The target is a KaiB domain-containing protein from an Acidobacteriota bacterium.

Target sequence: MLLRRILRLVHPRPAVGKTRIELVLYVSAASSHTATARRNCEALLARFDQRRVRFEVCDISRHPDRAESDGICFTPVLMKKRPLPRAYVIGDLSNTAALMDLLVSCGVDPLR

Starting nanobody, numbered sequentially along the chain: EVQLVESGGGLVQAGGSLRLSCVASGIDIADHNMAWYRQPPGNERDWVATIFPLAPAYADSVKGRFTVSRDNAKNTLYLQMNSLEPEDTATYYCWDNQREIWGQGTLVTVSS

Backbone model:
């Protein structure tokens, strides 16, 4: 069973204007894992429709209040902020399967 | 006030090249996630290429022929289109993910 065939079996949500999946990658500028995590996220997310996926990078050294309010205790970590419930992918995303599964579960397919 | 303006479209013979520009005003695009889309006559708007700060991605139909890039000093996104084919005929639009805005589009016509 190919990933493409599995994606066809997922029932996409009806189009509702500008509904978007919101993702935040929390990093620390001091961490040696920051560049790897960011590159892996960007490489995967660049394959997705930018009208459906909002992605930002948050450096916790510059925004400690935001990290605290979002419950971020470790970096790197990717948080799906929307749609609820929140979900987290811990680590540098060298294995993208968890993020891919998360996006597919939200009804978003990679573009060809 | 916030605006994306595409230019560089025109009539070109198959095998030719064009470079499209998308000039941003009212925003700084240096770290933005941006994309090119195209709308062939009578069809839906299709994804062409995405540029993140660290990673680009391309639709399978344009890989190896098109290159997306940006010039931060000019606040401009580019699409270099080489080896153009009649199937590349479309209106090309840039999209800024952070502000969720489109440019007005620039028409590319590729003749046989």
């Amino acid at each position: 069973m190919l990933l493409r065939r599995i994606l066809r079996l997922v029932h996409p949500r009806p189009a509702v204007g500008k509904t978007r999946i919101e993702l935040v990658l929390y990093v620390s500028a001091a961490s040696s894992h920051t560049a790897t995590a960011r590159r892996n996220c960007e490489a995967l997310l660049a394959r997705f429709d930018q009208r459906r996926v909002r992605f930002e990078v948050c450096d916790i050294s510059r925004h400690p209040d935001r990290a605290e309010s979002d419950g971020i205790c470790f970096t790197p970590v990717l948080m799906k902020k929307r749609p609820l419930p929140r979900a987290y992918v811990i680590g540098d995303l060298s294995n993208t399967a968890a993020l891919m599964d998360l996006l597919v579960s939200c009804g978003v397919d990679p573009l060809r | 006030e916030v605006q994306l303006v595409e230019s560089g479209g025109g009539l070109v013979q198959a095998g030719g090249s064009l470079r499209l520009s998308c000039v941003a005003s009212g925003i700084d695009i240096a770290d933005h996630n941006m994309a090119w889309y195209r709308q062939p006559p009578g069809n839906e708007r299709d994804w062409v290429a995405t540029i993140f700060p660290l990673a680009p991605a391309y639709a399978d139909s344009v890989k190896g022929r098109f290159t997306v890039s940006r010039d931060n000093a000019k606040n401009t996104l580019y699409l270099q289109m080489n080896s153009l084919e009649p199937e590349d005929t479309a209106t090309y639009y840039c999209w800024d993910n952070q502000r969720e805005i489109w440019g007005q589009g620039t028409l590319v016509t590729v003749s046989s």

All structures and changes in binding described here come from prediction, not from experiment.

The first mutant combines F52L in CDR2 with N97L in CDR3, and it scores far below the starting nanobody. Originally, binder F52 lies against target E42, L45, A46, Q50 and F55, while binder N97 hydrogen bonds to target R20 and the backbone of Q50 and V53. A leucine side chain cannot form such bonds, which may be part of the cost, but the mutant yields no reliable model to inspect. The starting design remains the parent sequence, on which the next mutant is built.

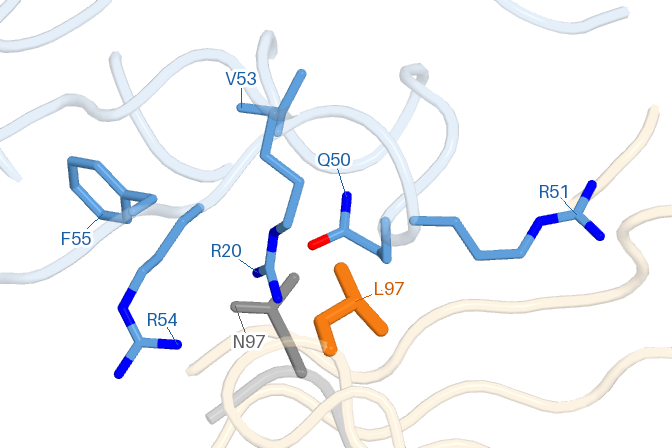
Binder N97L overlaid on the parent's pose near target R20, Q50 and V53, with the old side chain gray, the new one orange and target residues blue. In every panel, a dashed line is a polar contact in that particular model; the text goes by what most predictions agree on, which may be fewer bonds.

Pairing A30S in CDR1 with N97S is predicted to be beneficial. Binder position 30 makes no lasting contact as either residue. S97 gives up the asparagine's hydrogen bonds and only grazes target Q50 and R54. Elsewhere, binder D60 gains a salt bridge to target R112, and binder E100 stops resting against target R20. These contacts do not readily explain the gain. Both substitutions enter the parent sequence.

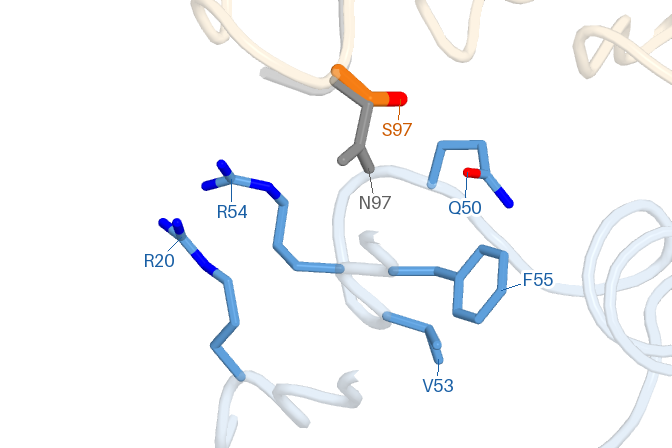
Binder N97S beside target R20, Q50, V53 and R54.

Q98D, alone in CDR3, is favored by the calculation and is kept. The glutamine only brushes target R54 and F55, whereas D98 hydrogen bonds to R54 through its backbone. Binder S97 also gains hydrogen bonds to target R20, and binder E100 settles against that arginine again. Since the new contacts do not use the aspartate side chain, it may act by adjusting the loop, with its negative charge suiting the nearby arginines.

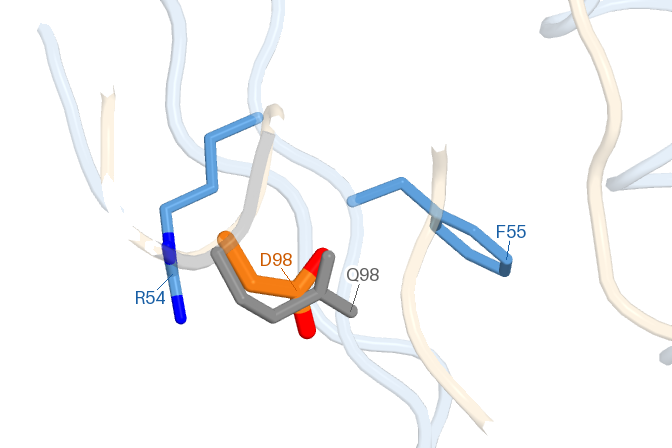
Binder Q98D with target R54 and F55.

The combination of F52M and S97G is predicted to be neutral. Binder M52 keeps the contacts with target E42, L45 and A46 but loses the ring's reach to Q50 and F55. G97 has no hydroxyl to offer target R20, although its backbone bonds to both R20 and R54. The substitutions could each be harmless or could offset one another, and neither is adopted from this mutant.

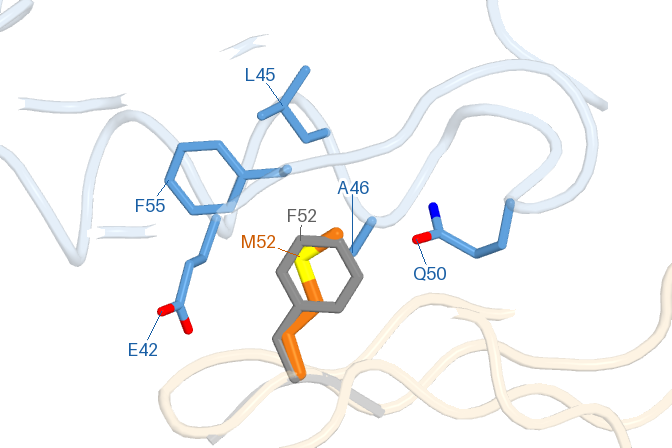
Binder F52M among target E42, L45, A46, Q50 and F55.

With T50K and L54D together in CDR2, the nanobody scores far below the parent sequence. In the parent, binder T50 hydrogen bonds to the backbone of target A46 and fits against A46 and Q50, while binder L54 leans on target R38 and E42. The mutant cannot be placed with confidence. Plausibly, lysine is too long for the threonine's niche, or aspartate is repelled by target E42.

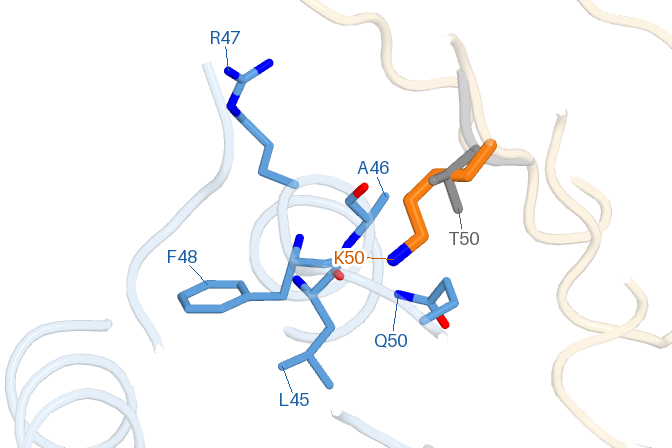
Binder T50K superimposed on the parent's pose, near target A46, R47 and Q50.

S97Y and R99F put two aromatic rings into CDR3, a change predicted to be severely damaging. Binder S97 normally bonds to target R20 through both side chain and backbone, while binder R99 only skims target R54. No dependable complex emerges for the mutant, so crowding by tyrosine in the serine's place is only a possible cause.

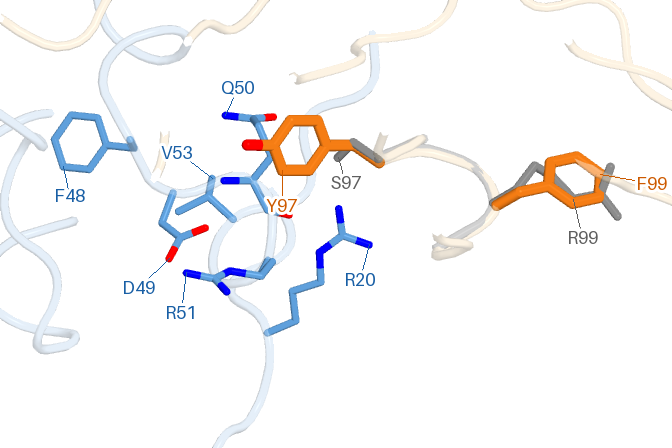
Binder S97Y and R99F overlaid on the parent's pose, with target R20, Q50, R51 and V53.

The next mutant carries N33L in CDR1 along with S97D, and the calculation strongly disfavors it. Leucine cannot reproduce the hydrogen bond from binder N33 to the backbone of target F55. Aspartate might look like a good replacement for S97 as a partner of target R20, but the binding geometry is too uncertain to show a salt bridge, and either substitution could be responsible.

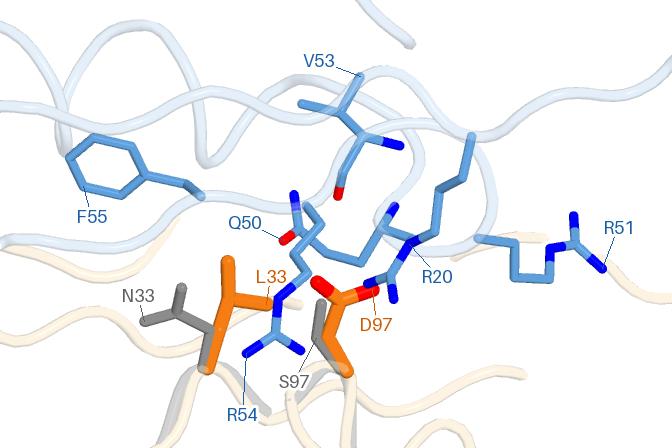
Binder S97D and N33L set onto the parent's pose, near target R20, Q50 and F55.

F52M, now accompanied by P56A in CDR2, is predicted to be advantageous. As before, M52 rests on target E42, L45 and A46 without the phenylalanine's contacts to Q50 and F55. Binder position 56 has only glancing contact with target A46 either way, and binder Y58 loses its backbone hydrogen bond to target R47. The contacts offer no clear reason for the gain, though a flexible methionine and the removal of proline might let the loop sit more comfortably. Both substitutions join the parent sequence.

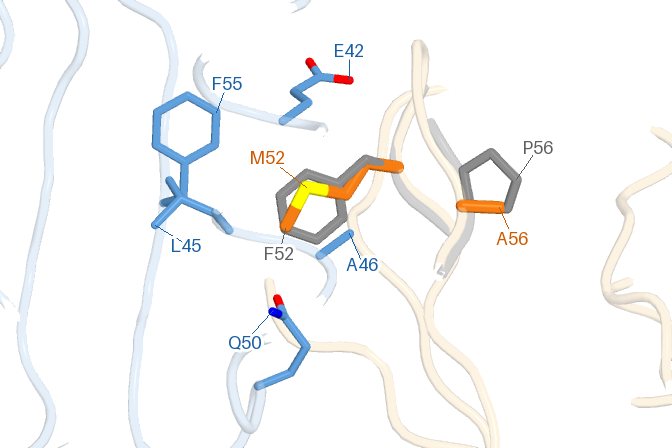
Binder F52M and P56A facing target E42, L45 and A46.

A mutant bearing A56S and D98Y scores below this new parent sequence. S56, like alanine, hardly meets target A46. Y98 makes a backbone hydrogen bond to target R54, which D98 only brushes in the current parent. However, binder W95 and S97 lose the hydrogen bonds they make to target Q50 in that parent, and binder E100 no longer lies against target R20. Losses along CDR3 seem to outweigh the local gain.

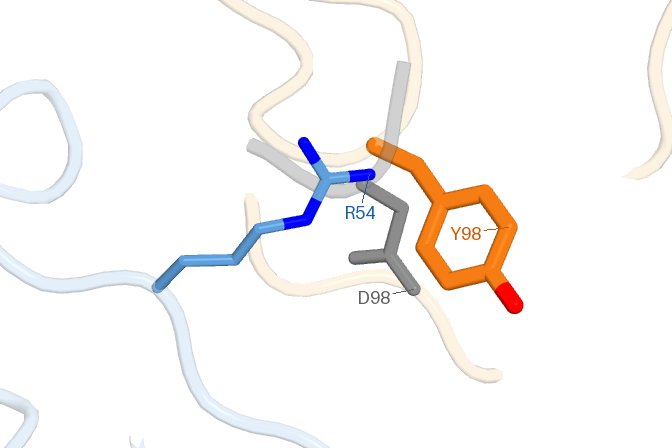
Binder D98Y next to target R54.

Combining M52A with L54D is predicted to be highly deleterious. In the parent sequence these two binder residues cover a helical stretch of the target, M52 at E42, L45 and A46, and L54 at R38, R39 and E42. The mutant has no trustworthy bound model, but alanine would leave much of that surface uncovered, and aspartate would bring negative charge close to E42. Both mutants containing L54D fare badly, although neither tests it alone.

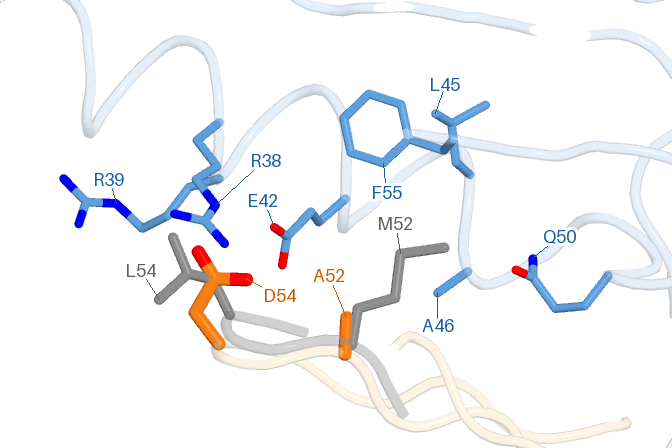
Binder L54D and M52A overlaid on the parent's pose, along target R38, R39, E42, L45 and A46.

P53S in CDR2 plus W95Q in CDR3 is heavily disfavored by the calculation. S53 forms hydrogen bonds to target R38 and E42, which the proline scarcely reaches. Q95, however, loses the tryptophan's hold on target Q50 and R51. The nanobody shifts, bringing its W47 against target D49, Q50 and R51, while binder Y37 and T50 lose their hydrogen bonds. New polar contacts apparently cannot compensate for a disturbed core.

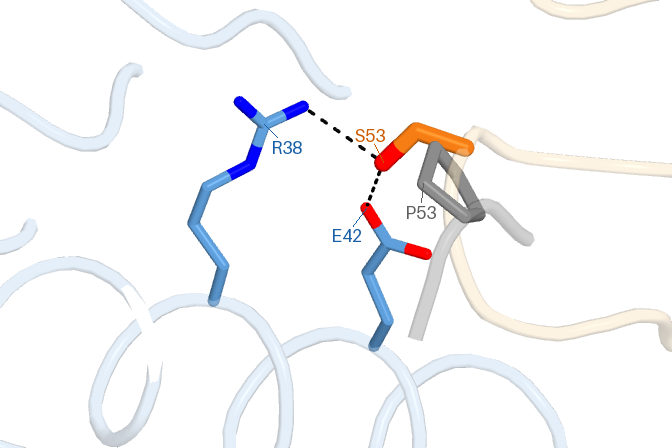
Binder P53S with target R38 and E42.

The single substitution L54M is predicted to be tolerated, scoring about level with the parent sequence. Methionine lies against the same target residues, R38, R39 and E42, and preserves the backbone hydrogen bond to E42. Either hydrophobic side chain seems able to cover the aliphatic stems of these charged residues. The parent sequence keeps leucine.

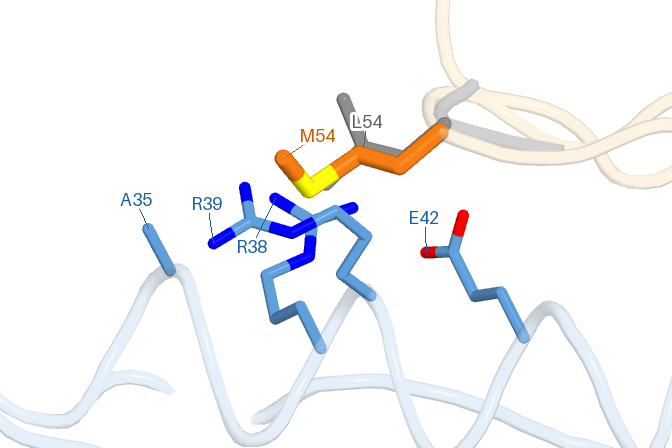
Binder L54M beside target R38, R39 and E42.

Introducing A35L in CDR1 together with S97Y gives a mutant that scores far below the parent sequence. Binder L35 still touches target Q50. Y97 trades the serine's hydrogen bonds to target R20 and Q50 for contact with Q50 and R54 and a bond to the V53 backbone. Binder N33 switches from target F55 to Q50, and binder Y37 loses its bonds to target D49 and Q50. Extra bulk around Q50 probably disrupts this polar network.

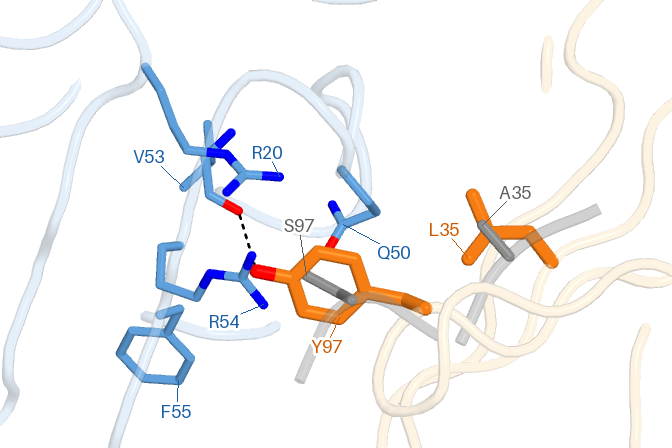
Binder S97Y and A35L around target R20, Q50, V53 and R54.

On its own, M52W is predicted to be strongly deleterious. Tryptophan retains the methionine's contacts, extends to target Q50 and F55, and adds a hydrogen bond to Q50. At the same time, binder W95 and S97 lose their hydrogen bonds to that glutamine. Phenylalanine is accommodated here in earlier designs, so the likely problem is the indole's greater size or its competing hydrogen bond. More contacts at one position need not make a better interface.

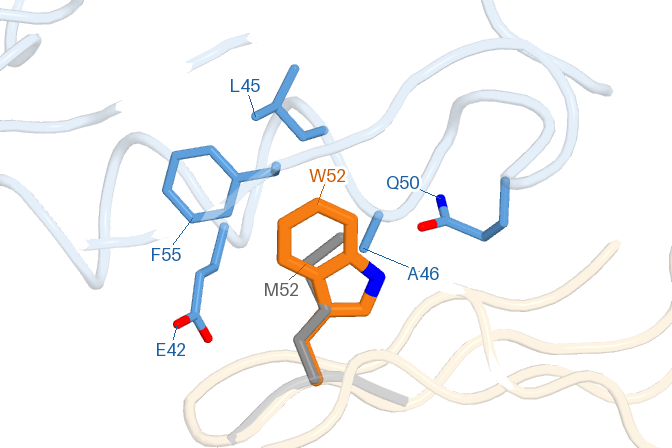
Binder M52W among target E42, L45, A46, Q50 and F55.

A59R in CDR2 and S97R in CDR3 are together disfavored by a wide margin in the calculation. Binder position 59 stays in marginal contact with target R112. R97 behaves much like tyrosine, lying against target Q50 and R54 and bonding to the V53 backbone instead of R20. The nanobody moves, and its Y37, T50 and W95 all lose hydrogen bonds to the target backbone. Both bulk and positive charge near target R20 and R54 may contribute.

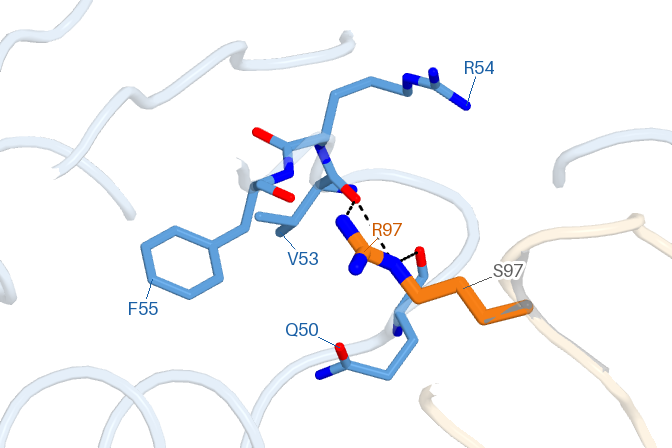
Binder S97R near target Q50, V53 and R54, with the parent laid onto the mutant's pose.

The CDR2 pair T50I and M52K is predicted to be very damaging. I50 still fits against target A46 and Q50 but lacks the hydroxyl that bonds to the A46 backbone. K52 keeps the methionine's contacts and adds a hydrogen bond to target Q50, while binder W95 loses both its bond and its close contact with that residue. This echoes M52W, although the missing threonine hydroxyl could matter as much.

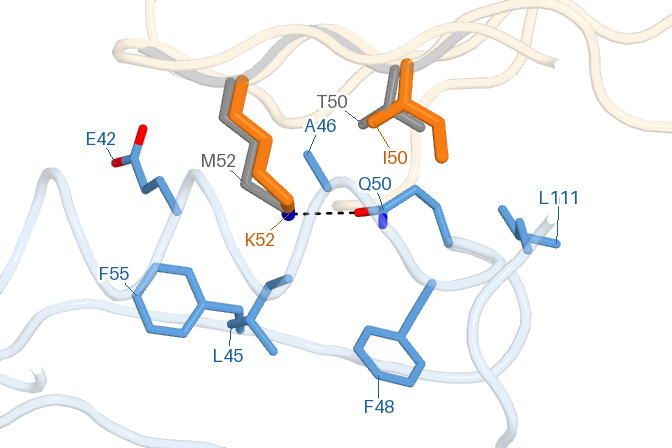
Binder M52K and T50I with target E42, L45, A46 and Q50.

The best design overall carries A30S, F52M, P56A, N97S and Q98D, and its predicted binding is far better than that of the starting nanobody.

Final sequence: EVQLVESGGGLVQAGGSLRLSCVASGIDISDHNMAWYRQPPGNERDWVATIMPLAAAYADSVKGRFTVSRDNAKNTLYLQMNSLEPEDTATYYCWDSDREIWGQGTLVTVSS

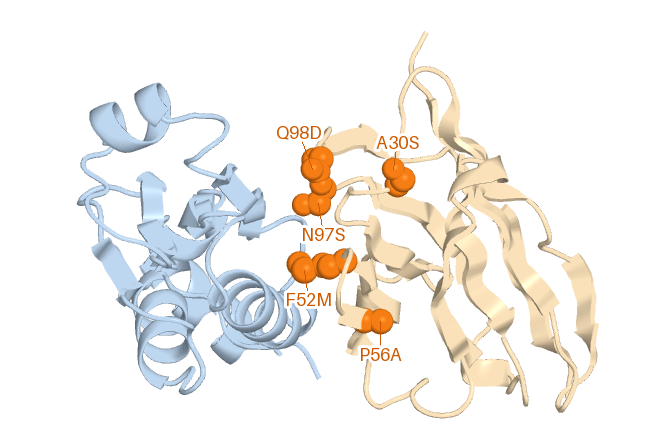
The whole final complex, with the target pale blue, the binder pale orange and the side chains that differ from the start as orange spheres.

For this target, the predictions favor a binder that preserves the network around target Q50. Binder Y37 and W95 supply aromatic surface against target R51 and hydrogen bonds to the Q50 backbone, with a small A35 alongside. The short polar side chains of binder T50 and N33 bond to the backbone of target A46 and F55, respectively. Binder W47 and D60 hold the target's C-terminal end, and binder E100 pairs with target R20.

Along the target helix, the calculation prefers medium-sized hydrophobic side chains on the binder: methionine or phenylalanine at 52, and leucine or methionine at 54. Methionine at 52 comes out ahead when paired with alanine at 56. In CDR3, the preference is for a small residue at 97, such as serine bonding to target R20, and for aspartate at 98, the only substitution predicted to help in isolation.

The clearest thing to avoid is tryptophan at binder position 52. Evidence from paired substitutions also argues against bulky or charged residues at 97, aspartate at 54, alanine or lysine at 52, and replacing binder N33, T50 or W95. Throughout, the predictions favor keeping the hydrogen bonds of binder Y37 and W95 to target Q50 over adding new contacts at their expense.